The surface this binder covers is a mixed one. Two helices of the target lie side by side, showing greasy side chains between acidic and basic ones, and a strand runs along one edge. A good partner must bury the greasy parts and answer the charges around them.

The target is a DUF2249 domain-containing protein from Nitrososphaerota, a group of archaea, and the binder is a nanobody. Structures and changes in binding alike were computed; none was measured. Residues are numbered straight along each chain, not by an antibody scheme.

Target sequence: MRIVTKESSDILSELKRLVGAYGEILEEYGGFAIKIIDERKFPWPDVCQLLLRLNHEVWIERRGDGLYMVSKPVSD

Starting nanobody: QVQLQESGGGLVQPGGSLRLSCSASGSDLSEYSFGWYRQALGKQRELVANISPFGNTNYIDSVKGRFTISRDNAKNMVYLQMNSLKPEDTAVYFCNARQIIGFGKLIIEEYWGQGTQVTVSS

Folding the sequences together gives this model.
């Protein structure tokens, strides 16, 4: 058994591993903005689970260039 | 504790097929993500295919369309169907299991099998 603790830079790597070619990930103010490239193939539950377990608020918004899943840390 | 054991490797000619199996034992594994990694001689281990607890799959470009990862949660089995095999697919293939166990911080529980050799040669 091997338990690995991952920091914030590893979070981006984990998101990329989940999302693959179906989204584009940007870091924004401690959270993420993930552009949805293929709505039908995007791994909605996997990405939501990761972000919610990081204690982020998660929402969907339409921006000028497409649809985004956005997350930000829950504020103190 | 999770134990992983791969099987199904062997020698095959180019264009041939193999099906790798990974038997997982220990606890309820329905919440785990599973992956197949491979390591060719003199190279670093690379992810080949991944399947999430929700059934979402990802593949590296070089195997897309030729390899299929699948899981059977009732039997705690993970499979890699490998078709149209090429010499460059020659490697030791490892089964991997991962689960996110943290809150507020990314903590990943990860397990590896011992590997199974796949050799593609004429």
């Amino acid at each position: 058994m091997r338990i690995v603790t991952k920091e914030s830079s590893d979070i981006l790597s984990e998101l990329k591993r989940l999302v693959g070619a179906y989204g584009e990930i940007l870091e924004e103010y401690g959270g993420f903005a993930i552009k949805i490239i293929d709505e039908r193939k995007f791994p909605w539950p996997d990405v939501c689970q990761l972000l919610l377990r990081l204690n982020h608020e998660v929402w969907i918004e339409r921006r000028g260039d497409g649809l985004y899943m956005v997350s930000k840390p829950v504020s103190d | 504790q999770v134990q992983l054991q791969e099987s199904g490797g062997g020698l095959v000619q180019p264009g041939g097929s193999l099906r790798l199996s990974c038997s997982a034992s220990g606890s309820d594994l329905s919440e785990y993500s599973f992956g197949w990694y491979r390591q060719a001689l003199g190279k670093q281990r690379e992810l080949v295919a991944n399947i999430s607890p929700f059934g979402n799959t990802n593949y590296i470009d070089s195997v897309k369309g030729r390899f299929t990862i699948s899981r059977d949660n009732a039997k705690n089995m993970v499979y890699l169907q490998m078709n149209s095999l090429k010499p460059e697919d020659t490697a030791v293939y490892f089964c991997n299991a991962r689960q996110i166990i943290g809150f507020g911080k990314l903590i990943i529980e990860e397990y590896w099998g011992q590997g199974t050799q796949v050799t593609v040669s004429s």

In the starting model, the second binding loop (CDR2) sat over the target's second helix. Binder Phe54 packed on target Pro45, Asp46 and Gln49, while Ser52 and Asn56 hydrogen-bonded to Asp46. Asn50 reached target Arg17, and Asn58 bonded to the backbone of Leu18. The long third loop (CDR3) crossed both helices: Arg98 formed a salt bridge with target Glu14, Ile100 and Phe103 packed around Arg53, and Leu106 met the strand at Lys6.

## Serine 52 to alanine

The first variant changed CDR2 residue Ser52, whose hydrogen bond went to target Asp46. Predicted affinity was lower, so the starting design remained the current lead. Ala52 still packed on Asp46 but, with no hydroxyl, could not replace the hydrogen bond. Nearby, Phe54 lost Gln49, and Asn56 exchanged its bond to Asp46 for one to the backbone of Lys41. The likely cost was a poorer answer to the acid at Asp46.

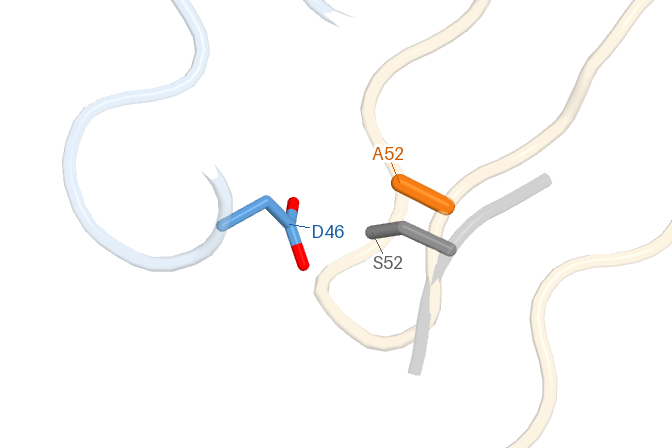
Serine 52 to alanine in the binder, old side chain gray and new one orange, beside target Asp46 in blue. Dashes in these pictures mark polar contacts in a single prediction; some don't hold up in repeat predictions, and the text doesn't count them.

## Serine 33 to glutamate, leucine 106 to glycine

This variant carried two mutations. Ser33, in CDR1, made only slight contact with target Arg17. Leu106, in CDR3, packed on Ile11 and shared a backbone hydrogen bond with Lys6. The pair was predicted to bind far more weakly, and the lead stayed put. The model found no dependable placement, so the new contacts cannot be read. Glycine has no side chain to cover Ile11, which may have hurt, but the two effects cannot be separated.

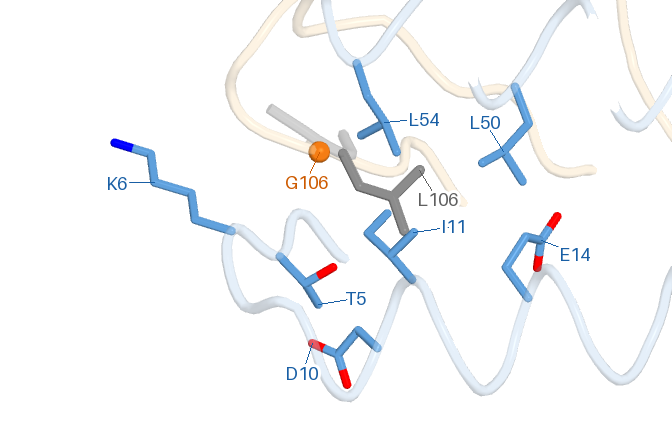
Leucine 106 to glycine, with target Lys6, Ile11 and neighboring residues.

## Phenylalanine 54 to aspartate, glutamate 110 to glutamine

Phe54 was the CDR2 residue packed on Pro45, Asp46 and Gln49. Glu110, late in CDR3, lightly touched target Met1, Arg2 and Val4. With both mutated, predicted affinity was far lower, and the lead was kept. Again no reliable pose emerged. Aspartate would put a negative charge where an aromatic ring had sat near the acidic Asp46, a plausible source of trouble, though the glutamine may have contributed.

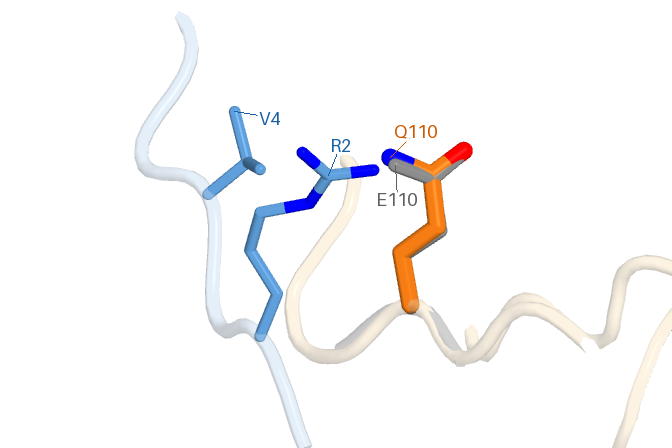
Glutamate 110 to glutamine, laid onto the earlier design's pose, near target Arg2 and Val4.

## Glycine 104 to lysine

Gly104, in CDR3, shared a backbone-to-backbone hydrogen bond with target Arg53. Putting lysine there left predicted affinity about the same, and the variant was not carried forward. The backbone bond survived, since it does not depend on the side chain. Lys104 also packed on Asn55, while Ile100 lost its packing on Leu50. Perhaps the small gain and the small loss offset each other.

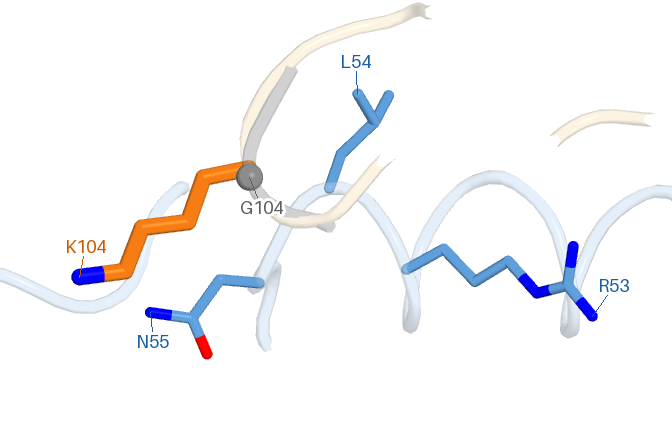
Glycine 104 to lysine, with target Arg53, Leu54 and Asn55.

## Isoleucine 101 to valine

In the current lead, CDR3 residue Ile101 only grazed target Arg53. Trimming it to valine had a predicted effect close to nil, and the lead did not change. Val101 grazed Arg53 just as before, and framework residue Leu47 now packed on Arg17. One greasy side chain had replaced a slightly larger one at a spot with little contact to lose.

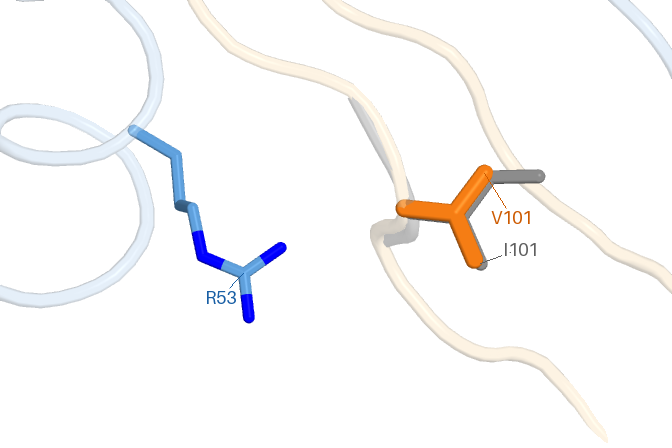
Isoleucine 101 to valine, beside target Arg53.

## Serine 52 to proline, phenylalanine 103 to isoleucine

Ser52 returned, this time with a CDR3 partner. The serine still held its hydrogen bond to Asp46, and Phe103 packed on target Arg53 and Asn55. Together the mutations were expected to reduce affinity greatly, and the lead stood. There was no trustworthy pose to compare. Proline, like alanine, lacks the hydroxyl that met Asp46, which fits the earlier loss. How much the exchange at 103 added is unknown.

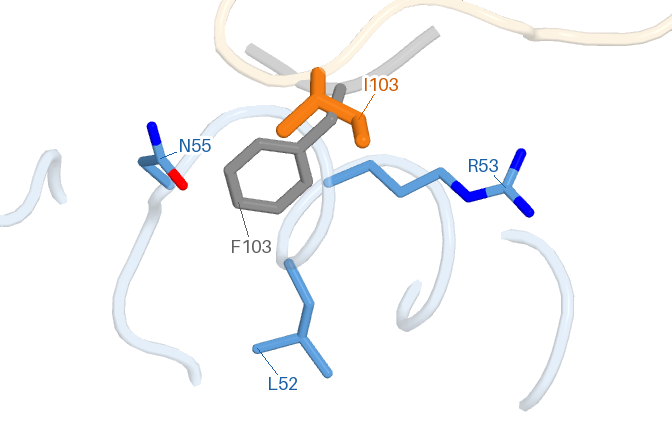
Phenylalanine 103 to isoleucine, with target Leu52, Arg53 and Asn55.

## Isoleucine 107 to valine

Ile107, in CDR3, skimmed target Val4 and Thr5 at the strand edge. As valine, it was predicted to bind about as tightly as before, and the lead was retained. Val107 touched Ile3, Val4 and Thr5, all lightly, and Leu47 gained packing on Arg17. Swapping one greasy side chain for another hardly altered this shallow contact.

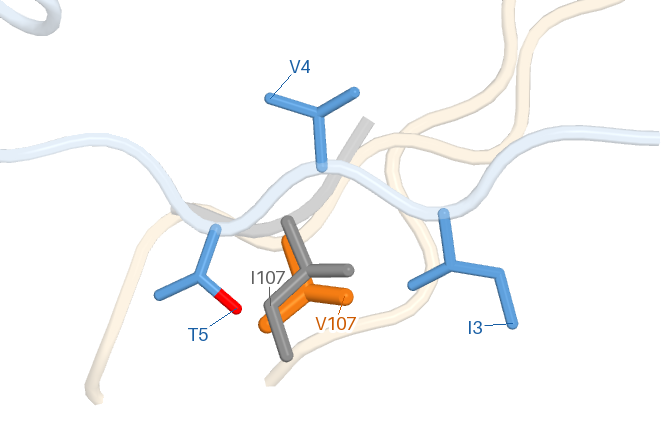
Isoleucine 107 to valine, with target Ile3, Val4 and Thr5.

## Tyrosine 111 to leucine

Tyr111, at the end of CDR3, brushed against target Met1. Its mutation to leucine brought no real change in predicted affinity, so the lead held. Leu111 packed on Ile3, greasy against greasy, and Glu109 packed there too. Against that, Asn50 lost its hydrogen bond to Arg17, which may be why the better packing brought no net benefit.

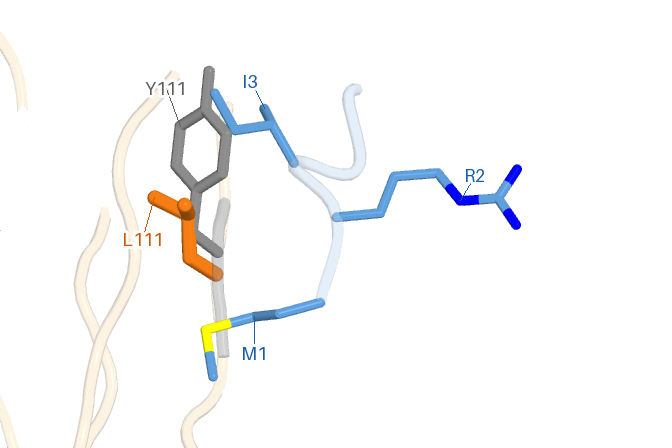
Tyrosine 111 to leucine, near target Met1, Arg2 and Ile3.

## Serine 33 to aspartate, glycine 102 to tryptophan

Ser33 still only grazed Arg17, and Gly102, in CDR3, only grazed Arg53. With both mutated, the predicted effect was strongly negative, and the variant was dropped. The pose was too uncertain to interpret. Tryptophan is far bulkier than glycine and may not have fitted in the loop, but the contacts cannot confirm that or clear the aspartate.

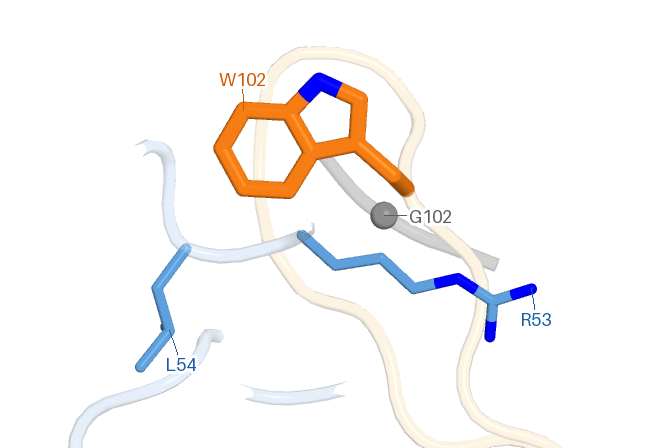
Glycine 102 to tryptophan, beside target Arg53 and Leu54.

## Proline 53 to serine, isoleucine 107 to lysine

Pro53, in CDR2, lightly touched target Asp46, and Ile107 lightly touched Val4 and Thr5. This double variant was predicted to bind more tightly and became the current lead. Ser53 still grazed Asp46, and Lys107 grazed only Thr5. The new contacts appeared elsewhere: Ile100 packed on Glu14, and Leu106 on Arg53 and Leu54. A charged side chain may suit the exposed strand edge better than a greasy one with little to cover, but the share owed to Ser53 is unresolved.

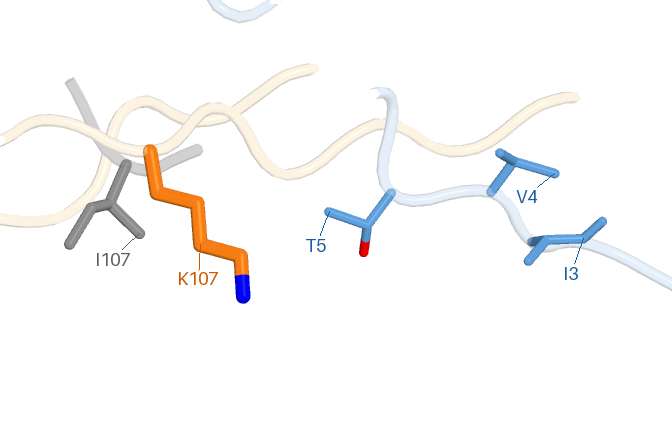
Isoleucine 107 to lysine, with target Ile3, Val4 and Thr5.

## Glycine 35 to serine, phenylalanine 54 to valine

On the new lead, Gly35 in CDR1 grazed Arg17, while Phe54 kept its packing on Pro45, Asp46 and Gln49. Changing both gave a far lower predicted affinity, and the lead was unchanged. Ser35 did gain a hydrogen bond to Arg17, but Val54 merely grazed Asp46. The small valine probably left much of the phenylalanine's surface uncovered, although this pair alone cannot prove it.

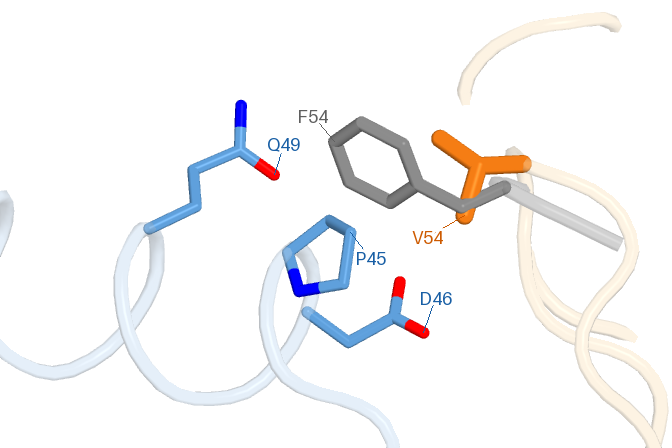
Phenylalanine 54 to valine, with target Pro45, Asp46 and Gln49.

## Glutamine 99 to proline

Gln99, near the start of CDR3, had no steady contact with the target. Proline here was expected to enhance affinity, and the variant became the current lead. Pro99 made no steady contact either, but the pose shifted. Leu47 packed on Arg17, and Ile100 moved from Glu14 and Leu50 to Gln49 and Arg53, giving up its backbone hydrogen bond to Arg53. Proline stiffens a chain, so it may have favored a better loop shape; the contacts do not settle the matter.

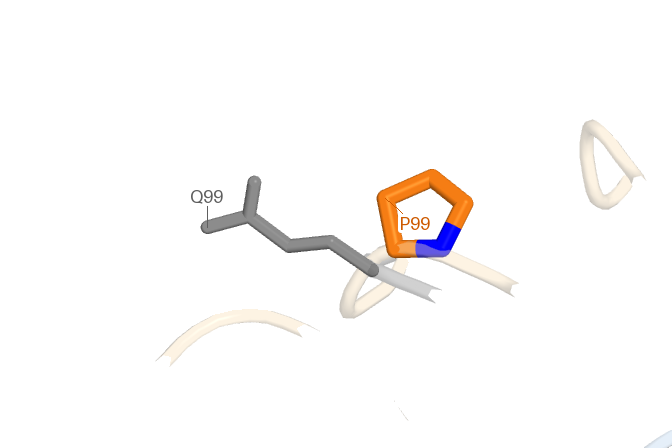
Glutamine 99 to proline, at a position with no target residue close by.

## Isoleucine 108 to leucine

In the shifted pose, CDR3 residue Ile108 packed on target Ile11 and Glu14 and shared a backbone hydrogen bond with Ser9. As leucine, it was predicted to bind far more weakly, and the lead stayed. Leu108 kept the packing but lost the backbone bond. Glu110 lost its hydrogen bond to Ser9 and its salt bridge with Arg17. New contacts from Ser33 to Glu14 and Arg17, and from Asn50 to Arg17, evidently did not compensate. Even a side chain of equal size and greasiness seems to have disturbed this spot.

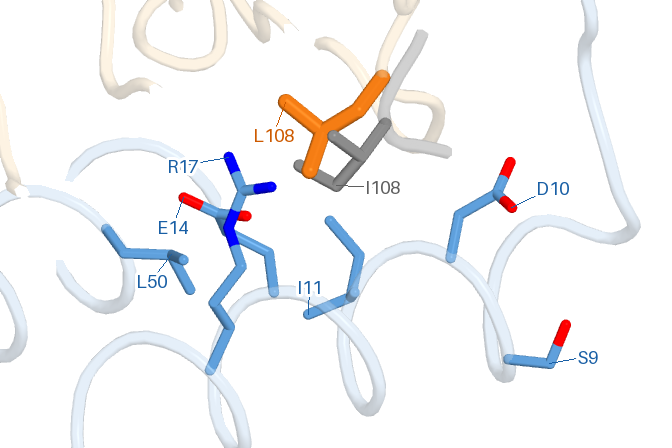
Isoleucine 108 to leucine, with target Ser9, Ile11, Glu14 and neighbors.

## Isoleucine 101 to leucine, lysine 107 to glycine

Ile101 now did more than graze: it packed on Ile11, Leu50 and Arg53, and its backbone hydrogen-bonded to Arg53. Lys107 lightly touched Ser8, Ser9, Asp10 and Ile11. Predicted affinity for the double variant was far lower, leaving the lead in place. Leu101 packed only on Arg53, and Gly107 grazed Ser9 and Ile11. Glu110 again lost Ser9 and Arg17. Lost greasy packing is a likely factor, but the two mutations cannot be told apart.

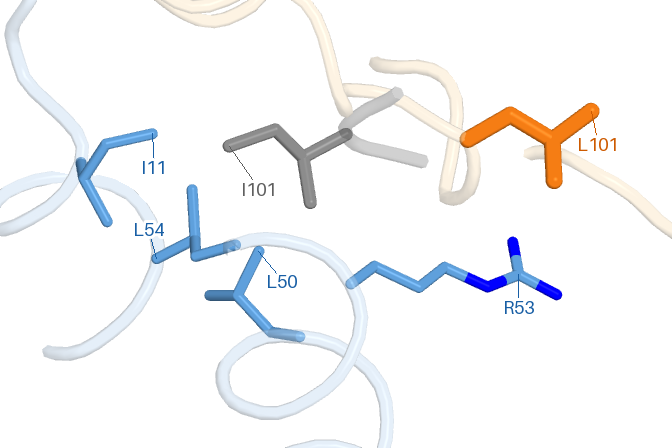
Isoleucine 101 to leucine, with target Ile11, Leu50, Arg53 and Leu54.

## Phenylalanine 54 to isoleucine

Here Phe54, packed as before on Pro45, Asp46 and Gln49, was mutated alone. The variant was predicted to bind far more weakly, and the lead was kept. Ile54 still packed on Pro45 and Asp46 but no longer on Gln49. Greasiness alone was apparently not enough; the broad aromatic ring seems to matter.

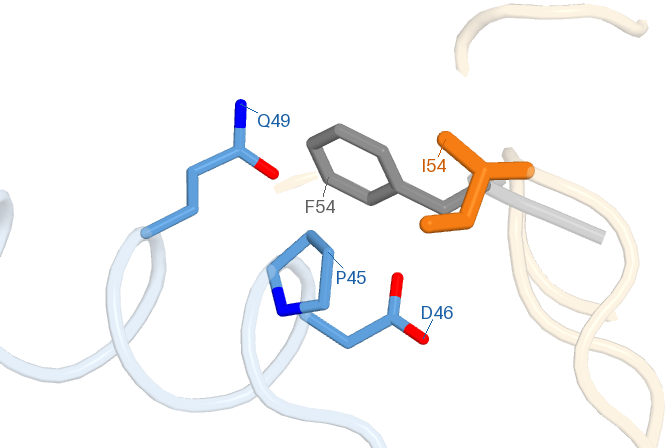
Phenylalanine 54 to isoleucine, with target Pro45, Asp46 and Gln49.

## Phenylalanine 54 to leucine

The same phenylalanine, with the same three contacts, was next replaced by leucine. Once more the predicted effect was strongly negative, and the lead did not move. Leu54 held Pro45 and Asp46 and lost Gln49, just as isoleucine had, while Asn50 gained packing on Arg17. A second branched, non-aromatic side chain had failed to stand in for the ring.

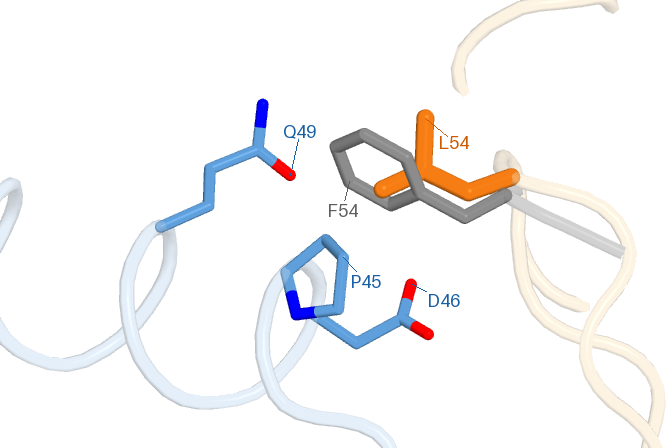
Phenylalanine 54 to leucine, with target Pro45, Asp46 and Gln49.

## Glycine 104 to asparagine

Gly104 still shared its backbone hydrogen bond with Arg53. Asparagine there was expected to reduce affinity, and the lead remained. The bond itself persisted, as it had with lysine. The losses lay elsewhere: Asn58 no longer packed on Gly20, and Glu110 lost both Ser9 and Arg17, despite new contacts from Ser33 and Asn50. Those losses may explain the drop, but why asparagine should cause them is not clear from the contacts.

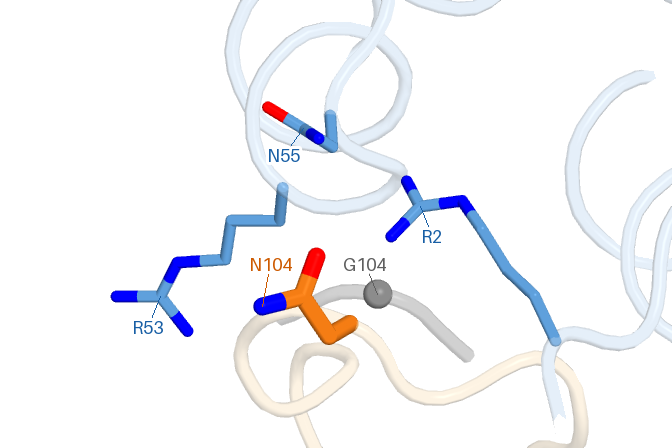
Glycine 104 to asparagine, with target Arg2, Arg53 and Asn55.

## Isoleucine 100 to lysine, phenylalanine 103 to aspartate

Ile100 packed on Gln49 and Arg53, and Phe103 packed on Arg53. With both made charged, predicted affinity was far lower, and the lead was unchanged. Lys100 kept only Gln49, and Asp103 merely grazed Arg53. Glu110's bonds to Ser9 and Arg17 were lost as well. An aspartate might have paired with Arg53, yet no salt bridge formed; the lost packing probably counted for more.

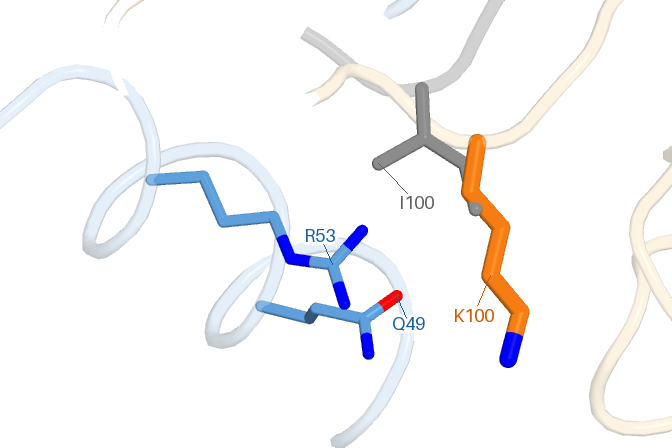
Isoleucine 100 to lysine, with target Gln49 and Arg53.

## Isoleucine 108 to asparagine

The last variant returned to Ile108, which packed on Ile11 and Glu14 and shared a backbone bond with Ser9. Asparagine was predicted to bind far more weakly, and the lead stood. No dependable pose resulted. A polar side chain is a poor match for greasy Ile11, which probably contributed.

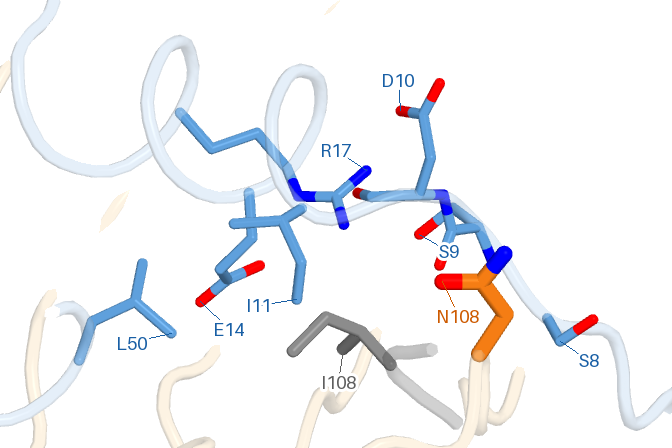
Isoleucine 108 to asparagine, laid onto the earlier design's pose, with target Ser9, Ile11, Glu14 and neighbors.

## The design that remained

The best design overall was the lead set by glutamine 99 to proline, which also carried proline 53 to serine and isoleucine 107 to lysine. Its predicted affinity was far higher than the starting design's.

Final nanobody: QVQLQESGGGLVQPGGSLRLSCSASGSDLSEYSFGWYRQALGKQRELVANISSFGNTNYIDSVKGRFTISRDNAKNMVYLQMNSLKPEDTAVYFCNARPIIGFGKLKIEEYWGQGTQVTVSS

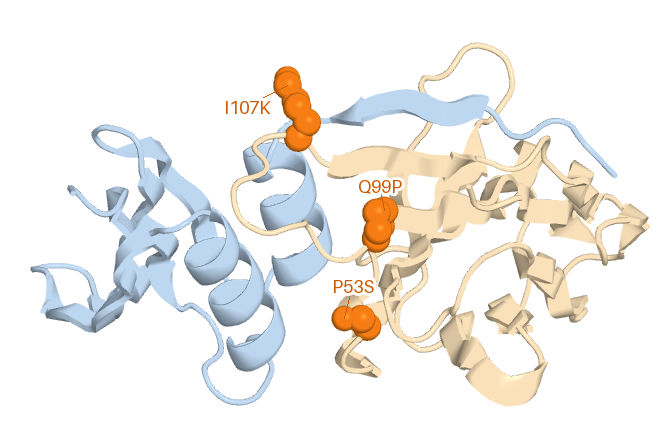
The whole final complex, target pale blue and binder pale orange, with the side chains that differ from the start as orange spheres.

## What this target wants from a binder

The predictions favor an aromatic side chain at binder position 54, over Pro45, Asp46 and Gln49. Isoleucine and leucine each fell far short on their own, and valine and aspartate did so in pairs. Beside it, position 52 wants a side chain that can hydrogen-bond to Asp46: alanine lost ground alone, and proline did so in a pair.

In CDR3, position 108 favors isoleucine specifically, against Ile11 and Glu14, since neither leucine nor asparagine would do. Positions 100, 101 and 103 appear to want greasy side chains around Leu50 and Arg53, though the large losses there all came from double variants, and valine at 101 was harmless in the earlier pose. Glycine is the safer choice at 104: lysine was neutral in the earlier pose, but asparagine cost affinity in the later one. Glu110 deserves protection, because its links to Ser9 and Arg17 vanished in several of the weaker variants.

At the strand edge, position 107 accepted valine, and lysine there was part of a predicted gain. Proline at 99 helped without touching the target, a reminder that loop shape can matter as much as contact. What to avoid, on these predictions, is shrinking the ring at 54, putting charge into the greasy part of CDR3, or, more tentatively, placing an acid at 33, which was tried only in pairs that failed.